Mutations in a nanobody directed at a DUF2917 domain-containing protein

The target was a DUF2917 domain-containing protein from unclassified Chloroflexota, possibly a single domain of it, with the sequence: MASQRFAIRVGARSGPLLRIIYGVRSENAWVDLGEPPDGELIVSFGRTRFVTRVGNIGRWRIEGPWRWITAIGIRMSIRHGDVSFDGSHHGGVRLDFRTPVRWSIFRVPAIYVSADDLDGLAAALAARGVTGEDARRGSA

The starting binder was a nanobody (VHH) of 115 residues: QVQLQESGGGLVQAGGSLRLSCAASGSIANVKAMTWYRQAPGKQREWVATMTSSGRTYYASSVEGRFTLSRDNAKNTVYLQMNSLKPEDTAVYYCNLFQRYRAYWGQGTQVTVSS

Here is the predicted structure of the unmutated complex.
């Protein structure tokens, strides 16, 4: 199946901690985006994998950078039930699902991935017909 | 609204070369990503290559080393140079430009590689 892979950015300061806790390295932190109708979204983040169909992606939203949180010294995942695959505070892409994805004992309605190339991932989603928006601070 | 027109397709023998062009009706200087896809009859659409606004290029493994993306902002055109063509490269090639939150598609150009 044809797919396109996007690296998840792992920051220099966060990398050692992510490696110890999640086993994250550059070679196992990525997003694969298949072609509809049968293509899969596959997120790898160290020892963790998340899988759903590309057709289950309802919307995308580019978010960040997380300036306000950094300015007050608090780093939070603010989405209860949402799952973040976040290796860097530069920003990421939120994906809202049409149907919550079963992941272990959880039902996950959305994920956030800190892809290195935010525009590239958004472009690939748009090419597959997924609507979205660029909500980055200072984006024009 | 951006309109795209591909050209440069045709029939070529294996080992040959073609250069595809994707002419945009407006400026491509601010385009976030420029992508080529291809689709052979009866197959799913396949990603071929992407150039981002920074100028970085990415290629599918099946074409890496043989295909090269480039652009000419003055002509509002994106090029795909295809060398060492194989029968497996036979497909309709589609240009895609991503500008902020919207993607634009061309109509496609047929590339046929005979053995």
């Amino acid at each position: 199946m044809a797919s396109q892979r996007f690296a998840i950015r792992v920051g220099a300061r966060s990398g050692p901690l992510l490696r110890i806790i999640y086993g994250v390295r550059s070679e196992n932190a990525w997003v694969d985006l298949g072609e509809p109708p049968d293509g899969e979204l596959i997120v790898s983040f160290g020892r963790t994998r998340f899988v759903t169909r590309v057709g289950n992606i309802g919307r995308w939203r580019i978010e960040g950078p997380w300036r306000w949180i950094t300015a007050i010294g608090i780093r939070m995942s603010i989405r209860h039930g949402d799952v973040s695959f976040d290796g860097s505070h530069h920003g990421g892409v939120r994906l809202d699902f049409r149907t919550p994805v079963r992941w272990s004992i959880f039902r996950v309605p959305a994920i956030y991935v800190s892809a290195d190339d935010l525009d590239g991932l958004a472009a690939a989603l748009a090419a597959r017909g997924v609507t979205g928006e660029d909500a980055r601070r200072g984006s024009a | 609204q951006v309109q795209l027109q591909e050209s440069g397709g045709g029939l070529v023998q294996a080992g040959g070369s073609l250069r595809l062009s994707c002419a945009a009706s407006g400026s491509i200087a601010n385009v976030k990503a420029m992508t080529w896809y291809r689709q052979a009859p009866g197959k799913q659409r396949e990603w071929v290559a992407t150039m981002t606004s920074s100028g970085r290029t990415y290629y599918a493994s099946s074409v890496e080393g043989r295909f090269t993306l480039s652009r000419d902002n003055a002509k509002n055109t994106v090029y795909l140079q295809m060398n060492s063509l194989k029968p497996e490269d036979t497909a309709v090639y589609y240009c895609n430009l991503f500008q902020r939150y919207r993607a634009y598609w061309g109509q496609g150009t047929q590339v046929t590689v005979s053995s």

The site centered on an alanine-rich target helix spanning D119 to R128, together with nearby strands and loops. In the starting model, binder F98 and A103 of CDR3 lay against this helix, as did framework residues Y37 and W105 and K32 of CDR1. Around the edge, binder R45 and R56 formed salt bridges with target E35 and D116, respectively. Binder W47 rested on target Q4, and binder R100 hydrogen-bonded to the backbone of target A140.

All structures and effects described here were computed, with each outcome decided by a predicted model of the complex and none by experiment. Each design was compared with its parent, the best sequence up to that point. Residues are numbered sequentially along each chain, not by an antibody scheme.

1. F98Y added a hydroxyl to a CDR3 ring that lay against target W60, A122, A123 and A126. The calculation strongly disfavored this design, and the parent was kept. No reliable binding mode emerged, so the tyrosine's contacts were unknown. The surface around F98 was largely nonpolar, and a hydroxyl there may have had neither room nor a hydrogen-bonding partner.

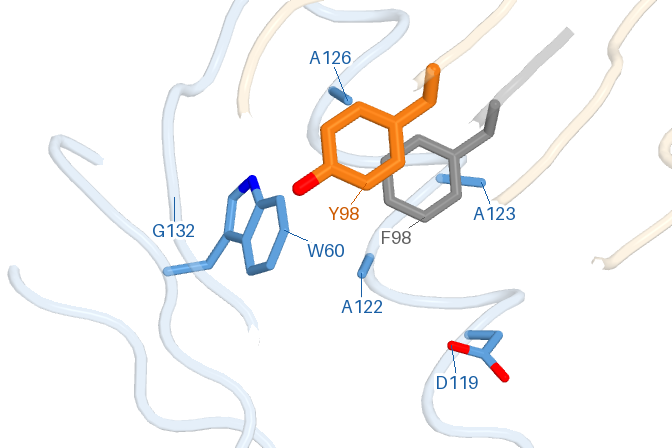
F98Y near target W60, A122, A123 and A126, with the old side chain in gray, the new one in orange and target residues in blue. Throughout, dashed lines are the polar contacts of just the one model drawn; the discussion ignores those that don't recur across predictions.

2. A103F put an aromatic ring in place of a CDR3 methyl group that rested on target A126. Predicted binding was much weaker, and A103 was retained. The model could not place the variant with confidence. Alanine probably allowed this part of the loop to approach the helix more closely than a phenyl ring would.

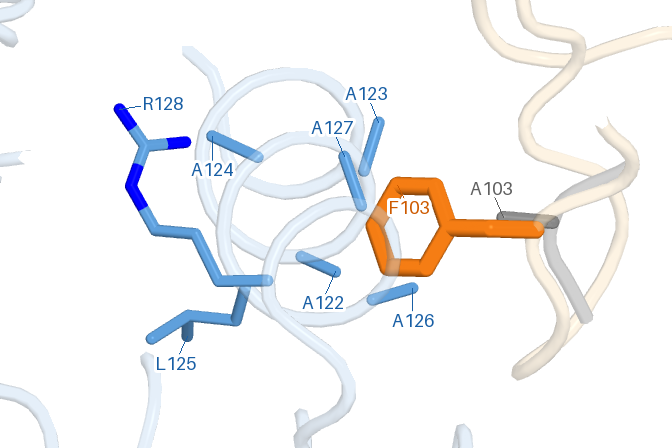
A103F, superposed on the parent's pose, beside target helix residues A122 to R128.

3. N96S shortened a polar residue at the base of CDR3 that made only glancing contact with target A127. Predicted affinity fell sharply, and the mutation was dropped. No dependable complex was obtained, and so slight a contact did not explain the loss. The asparagine may have helped to support the conformation of CDR3.

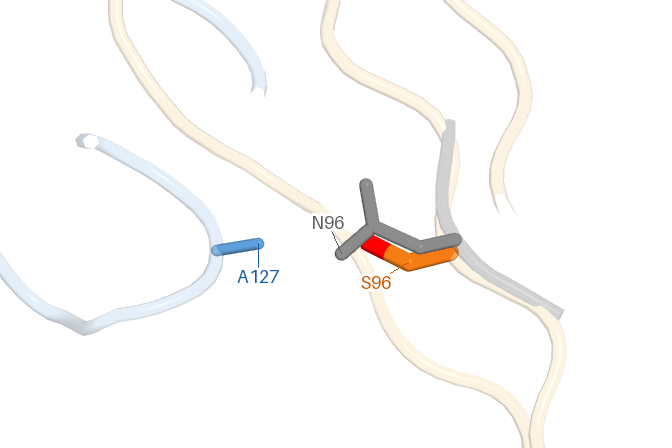
N96S and target A127.

4. A103N introduced a polar amide where the binder's alanine met target A126. The change was computed to be highly unfavorable, leaving the parent in place. The variant's position on the target was uncertain. Asparagine is larger than alanine and costly to remove from water, and either property could have counted against it beside a target methyl group.

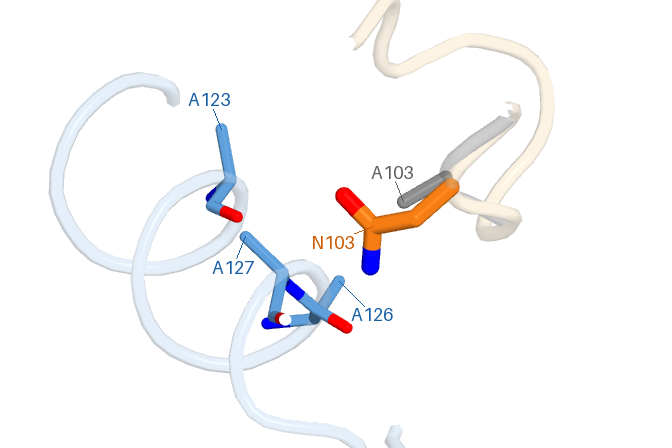
A103N, overlaid on the parent's pose, with target A123, A126 and A127.

5. A103Y replaced the same alanine, in contact with target A126, with a phenolic ring. This design was heavily disfavored by the calculation and was set aside. It yielded no trustworthy pose. The similar results for tyrosine and phenylalanine suggested that the bulk of the ring mattered more than the polarity of its tip.

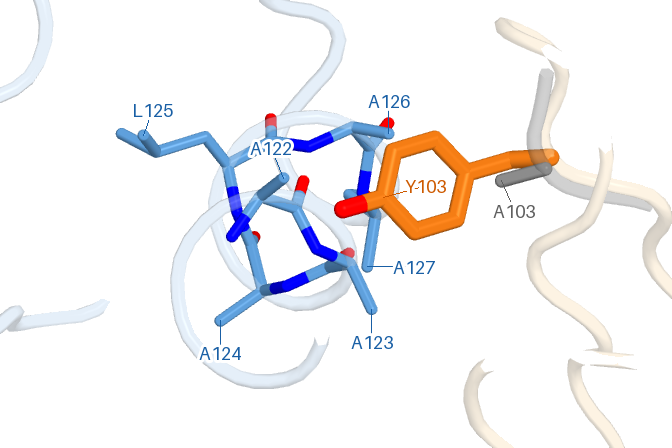
A103Y on the parent's pose, next to target residues A122 to A127.

6. A103D placed a negative charge at the position that touched target A126. Predicted binding was far weaker, so alanine stayed. The model did not settle on a complex. A carboxylate is larger than a methyl group and needs water or polar partners, which the target's alanine side chains could not supply.

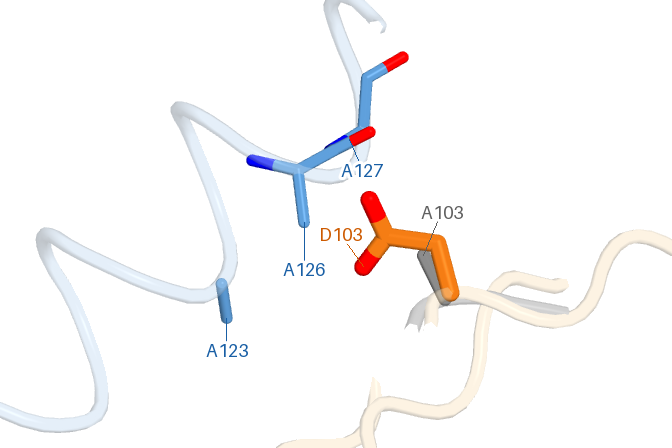
A103D, superposed on the parent's pose, near target A123, A126 and A127.

7. A33V enlarged a CDR1 residue that only grazed target A123. Predicted affinity rose, and this design became the parent. The valine packed against both A123 and D119 of the target. These residues lay one helical turn apart, and the branched side chain probably filled space between the two proteins that alanine had left open.

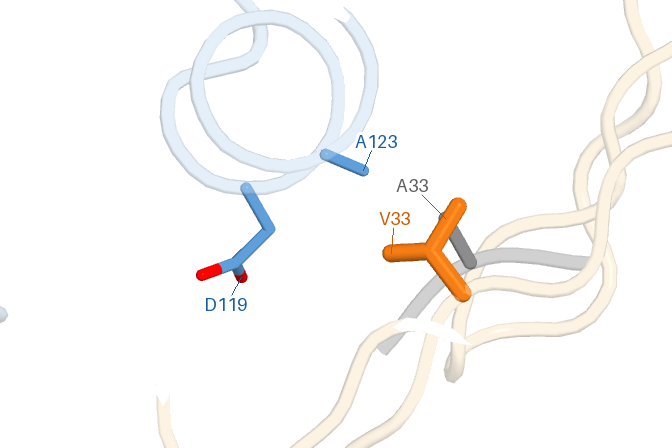
A33V with target D119 and A123.

8. F98L substituted an aliphatic side chain for the ring that contacted target W60, A122, A123 and A126. The calculation disfavored it by a wide margin, and the A33V parent was kept. No credible pose was found. Because leucine is also nonpolar, hydrophobicity alone appeared insufficient. Together with F98Y, the result suggested a close fit to the flat, unsubstituted ring of phenylalanine.

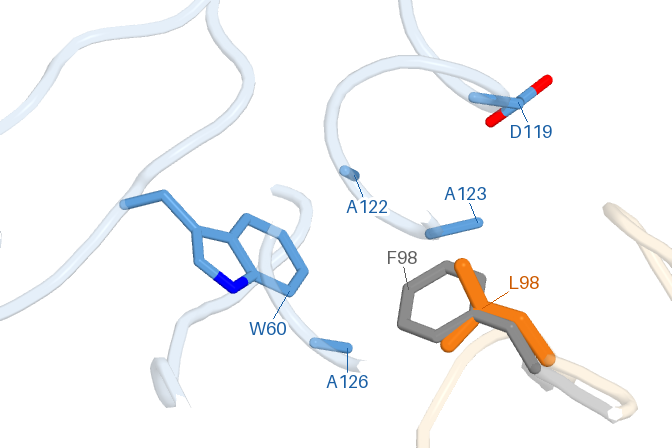
F98L, overlaid on the parent's pose, with target W60, D119, A122, A123 and A126.

9. Y101G removed a CDR3 side chain that, in the parent, packed against target W60 and E133. The mutation was computed to be very unfavorable and was not carried forward. The variant could not be positioned reliably. Glycine both eliminated the aromatic surface and would be expected to loosen the loop, and this design could not separate the two effects.

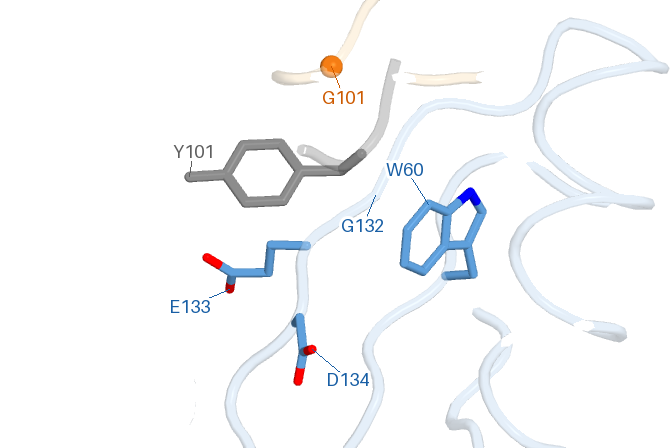
Y101G on the parent's pose, with target W60 and G132 to D134.

10. T57L exchanged a small polar residue for a larger nonpolar one in CDR2, at a position with no persistent target contact. Predicted binding was stronger, and the new parent carried A33V/T57L. The leucine made no consistent contact with the target either, so the interface did not account for the gain. An effect on the shape or internal packing of CDR2 was possible.

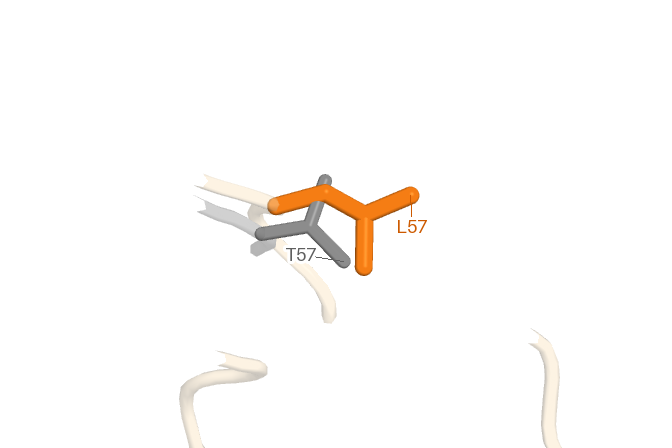
T57L, with no target residue near enough to be shown.

11. N96K introduced a long, positively charged side chain where the binder's asparagine had brushed target A127. Predicted affinity dropped steeply, and the parent was unchanged. No convincing binding mode remained. Lysine may have been hard to accommodate near the helix, but the shorter, neutral serine had also been disfavored. Loss of a structural role specific to asparagine would fit both results.

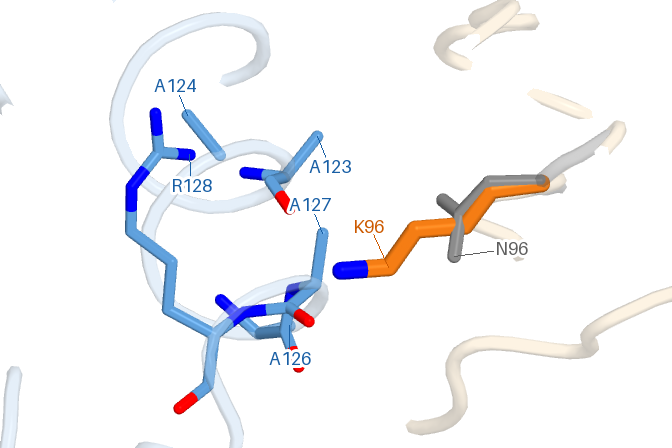
N96K, superposed on the parent's pose, near target A123, A124 and A126 to R128.

12. T52S removed a methyl group from a CDR2 residue in marginal contact with target D117. This design was favored by the calculation, making A33V/T52S/T57L the parent. The serine's contact with D117 remained marginal, but its neighbors changed. Binder K32 exchanged its packing on target D119 for salt bridges with D119 and D134, and binder S53 gained a hydrogen bond to D119. A hydrogen bond between binder T50 and target Q4 was lost. The smaller residue may have let CDR1 and CDR2 settle more favorably against the target's aspartates.

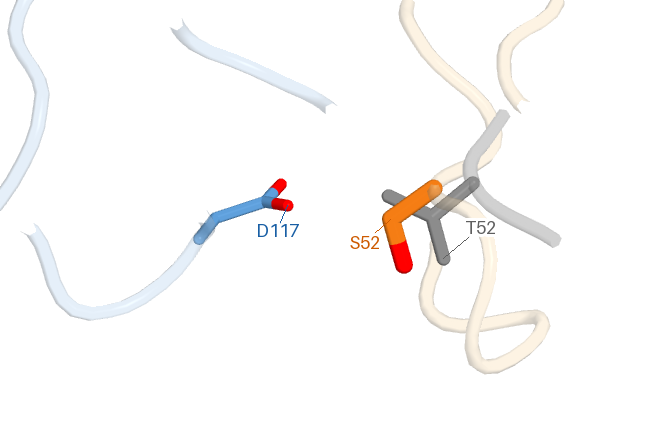
T52S and target D117.

13. A103S added a hydroxyl to the alanine that lay on target A126. Predicted binding was essentially unchanged, and the parent was retained. The serine still packed on A126, while the hydrogen bond from binder R100 to the backbone of target A140 disappeared at no evident net cost. Although the larger substitutions had been made in an earlier parent, the series suggested that size was the main constraint at position 103 and that a small polar group was acceptable.

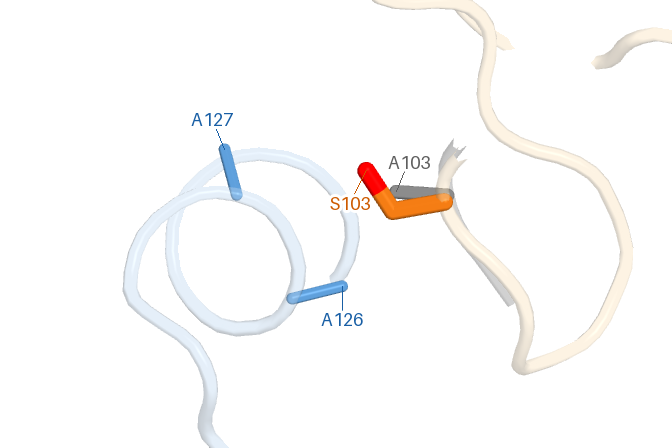
A103S beside target A126 and A127.

14. V33A restored the original CDR1 residue in place of the valine that packed on target D119 and A123. Predicted affinity fell, and V33 was kept. The alanine made only faint contact with A123. Binder K32 lost its salt bridges with target D119 and D134 and returned to packing on D119, and the bond from binder R100 to target A140 was also lost. Valine thus remained beneficial alongside S52 and L57, perhaps because its packing also helped to position the adjacent lysine.

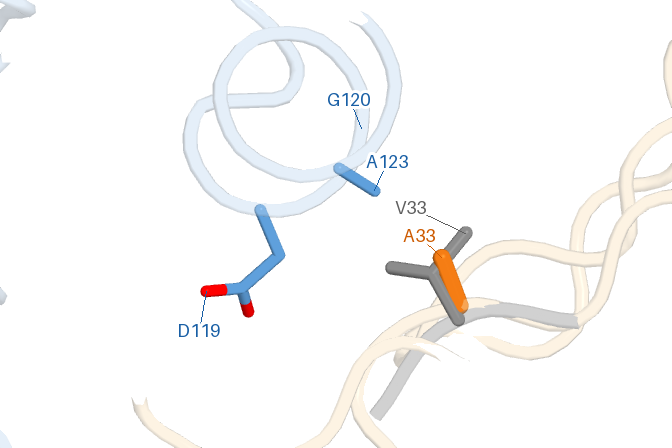
V33A with target D119, G120 and A123.

15. V33S replaced the same valine, which contacted target D119 and A123, with a small polar residue. Predicted binding was much weaker, and the parent stood. The serine scarcely reached A123. The salt bridges of binder K32 and the hydrogen bond from binder S53 to target D119 were lost, although binder Y101 gained packing on target D134. Serine was more damaging than alanine, probably because it left the space unfilled and also brought a hydroxyl toward a nonpolar surface.

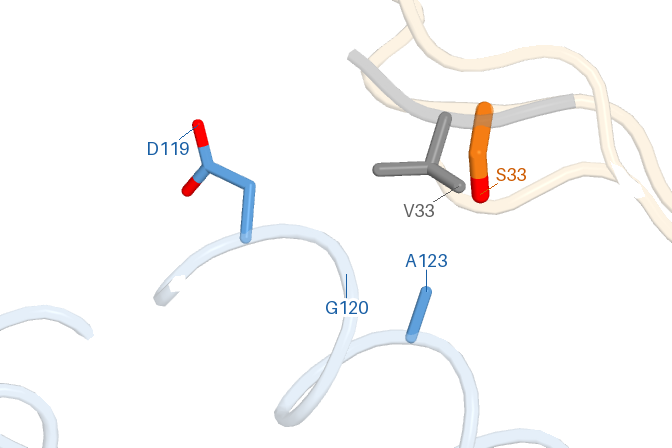
V33S with target D119, G120 and A123.

The best design overall was design 12, A33V/T52S/T57L. The calculation favored it strongly over the starting nanobody, although its modelled interface was only moderately confident.

Its sequence was: QVQLQESGGGLVQAGGSLRLSCAASGSIANVKVMTWYRQAPGKQREWVATMSSSGRLYYASSVEGRFTLSRDNAKNTVYLQMNSLKPEDTAVYYCNLFQRYRAYWGQGTQVTVSS

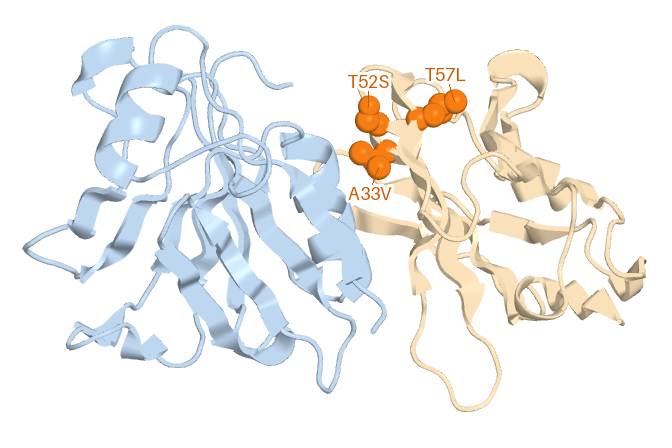
The final complex, with the target in pale blue, the binder in pale orange and the side chains that differ from the start as orange spheres.

For this target, the predictions favored closely fitted, mostly nonpolar side chains against the alanine-rich helix. These were phenylalanine at binder position 98, against target W60, A122, A123 and A126; valine at 33, against D119 and A123; and alanine or serine at 103, against A126. Binder Y37 and W105 covered target A127, and binder R45 paired with target E35, but these residues were not varied. At the acidic edge of the site, the favored arrangement had binder K32 bridging to target D119 and D134 and binder S53 hydrogen-bonding to D119. Serine at 52 and leucine at 57 were preferred to threonine, apparently for indirect reasons. The predictions also favored keeping N96 and Y101, and argued against tyrosine or leucine at 98, side chains larger than serine at 103, and side chains smaller than valine at 33.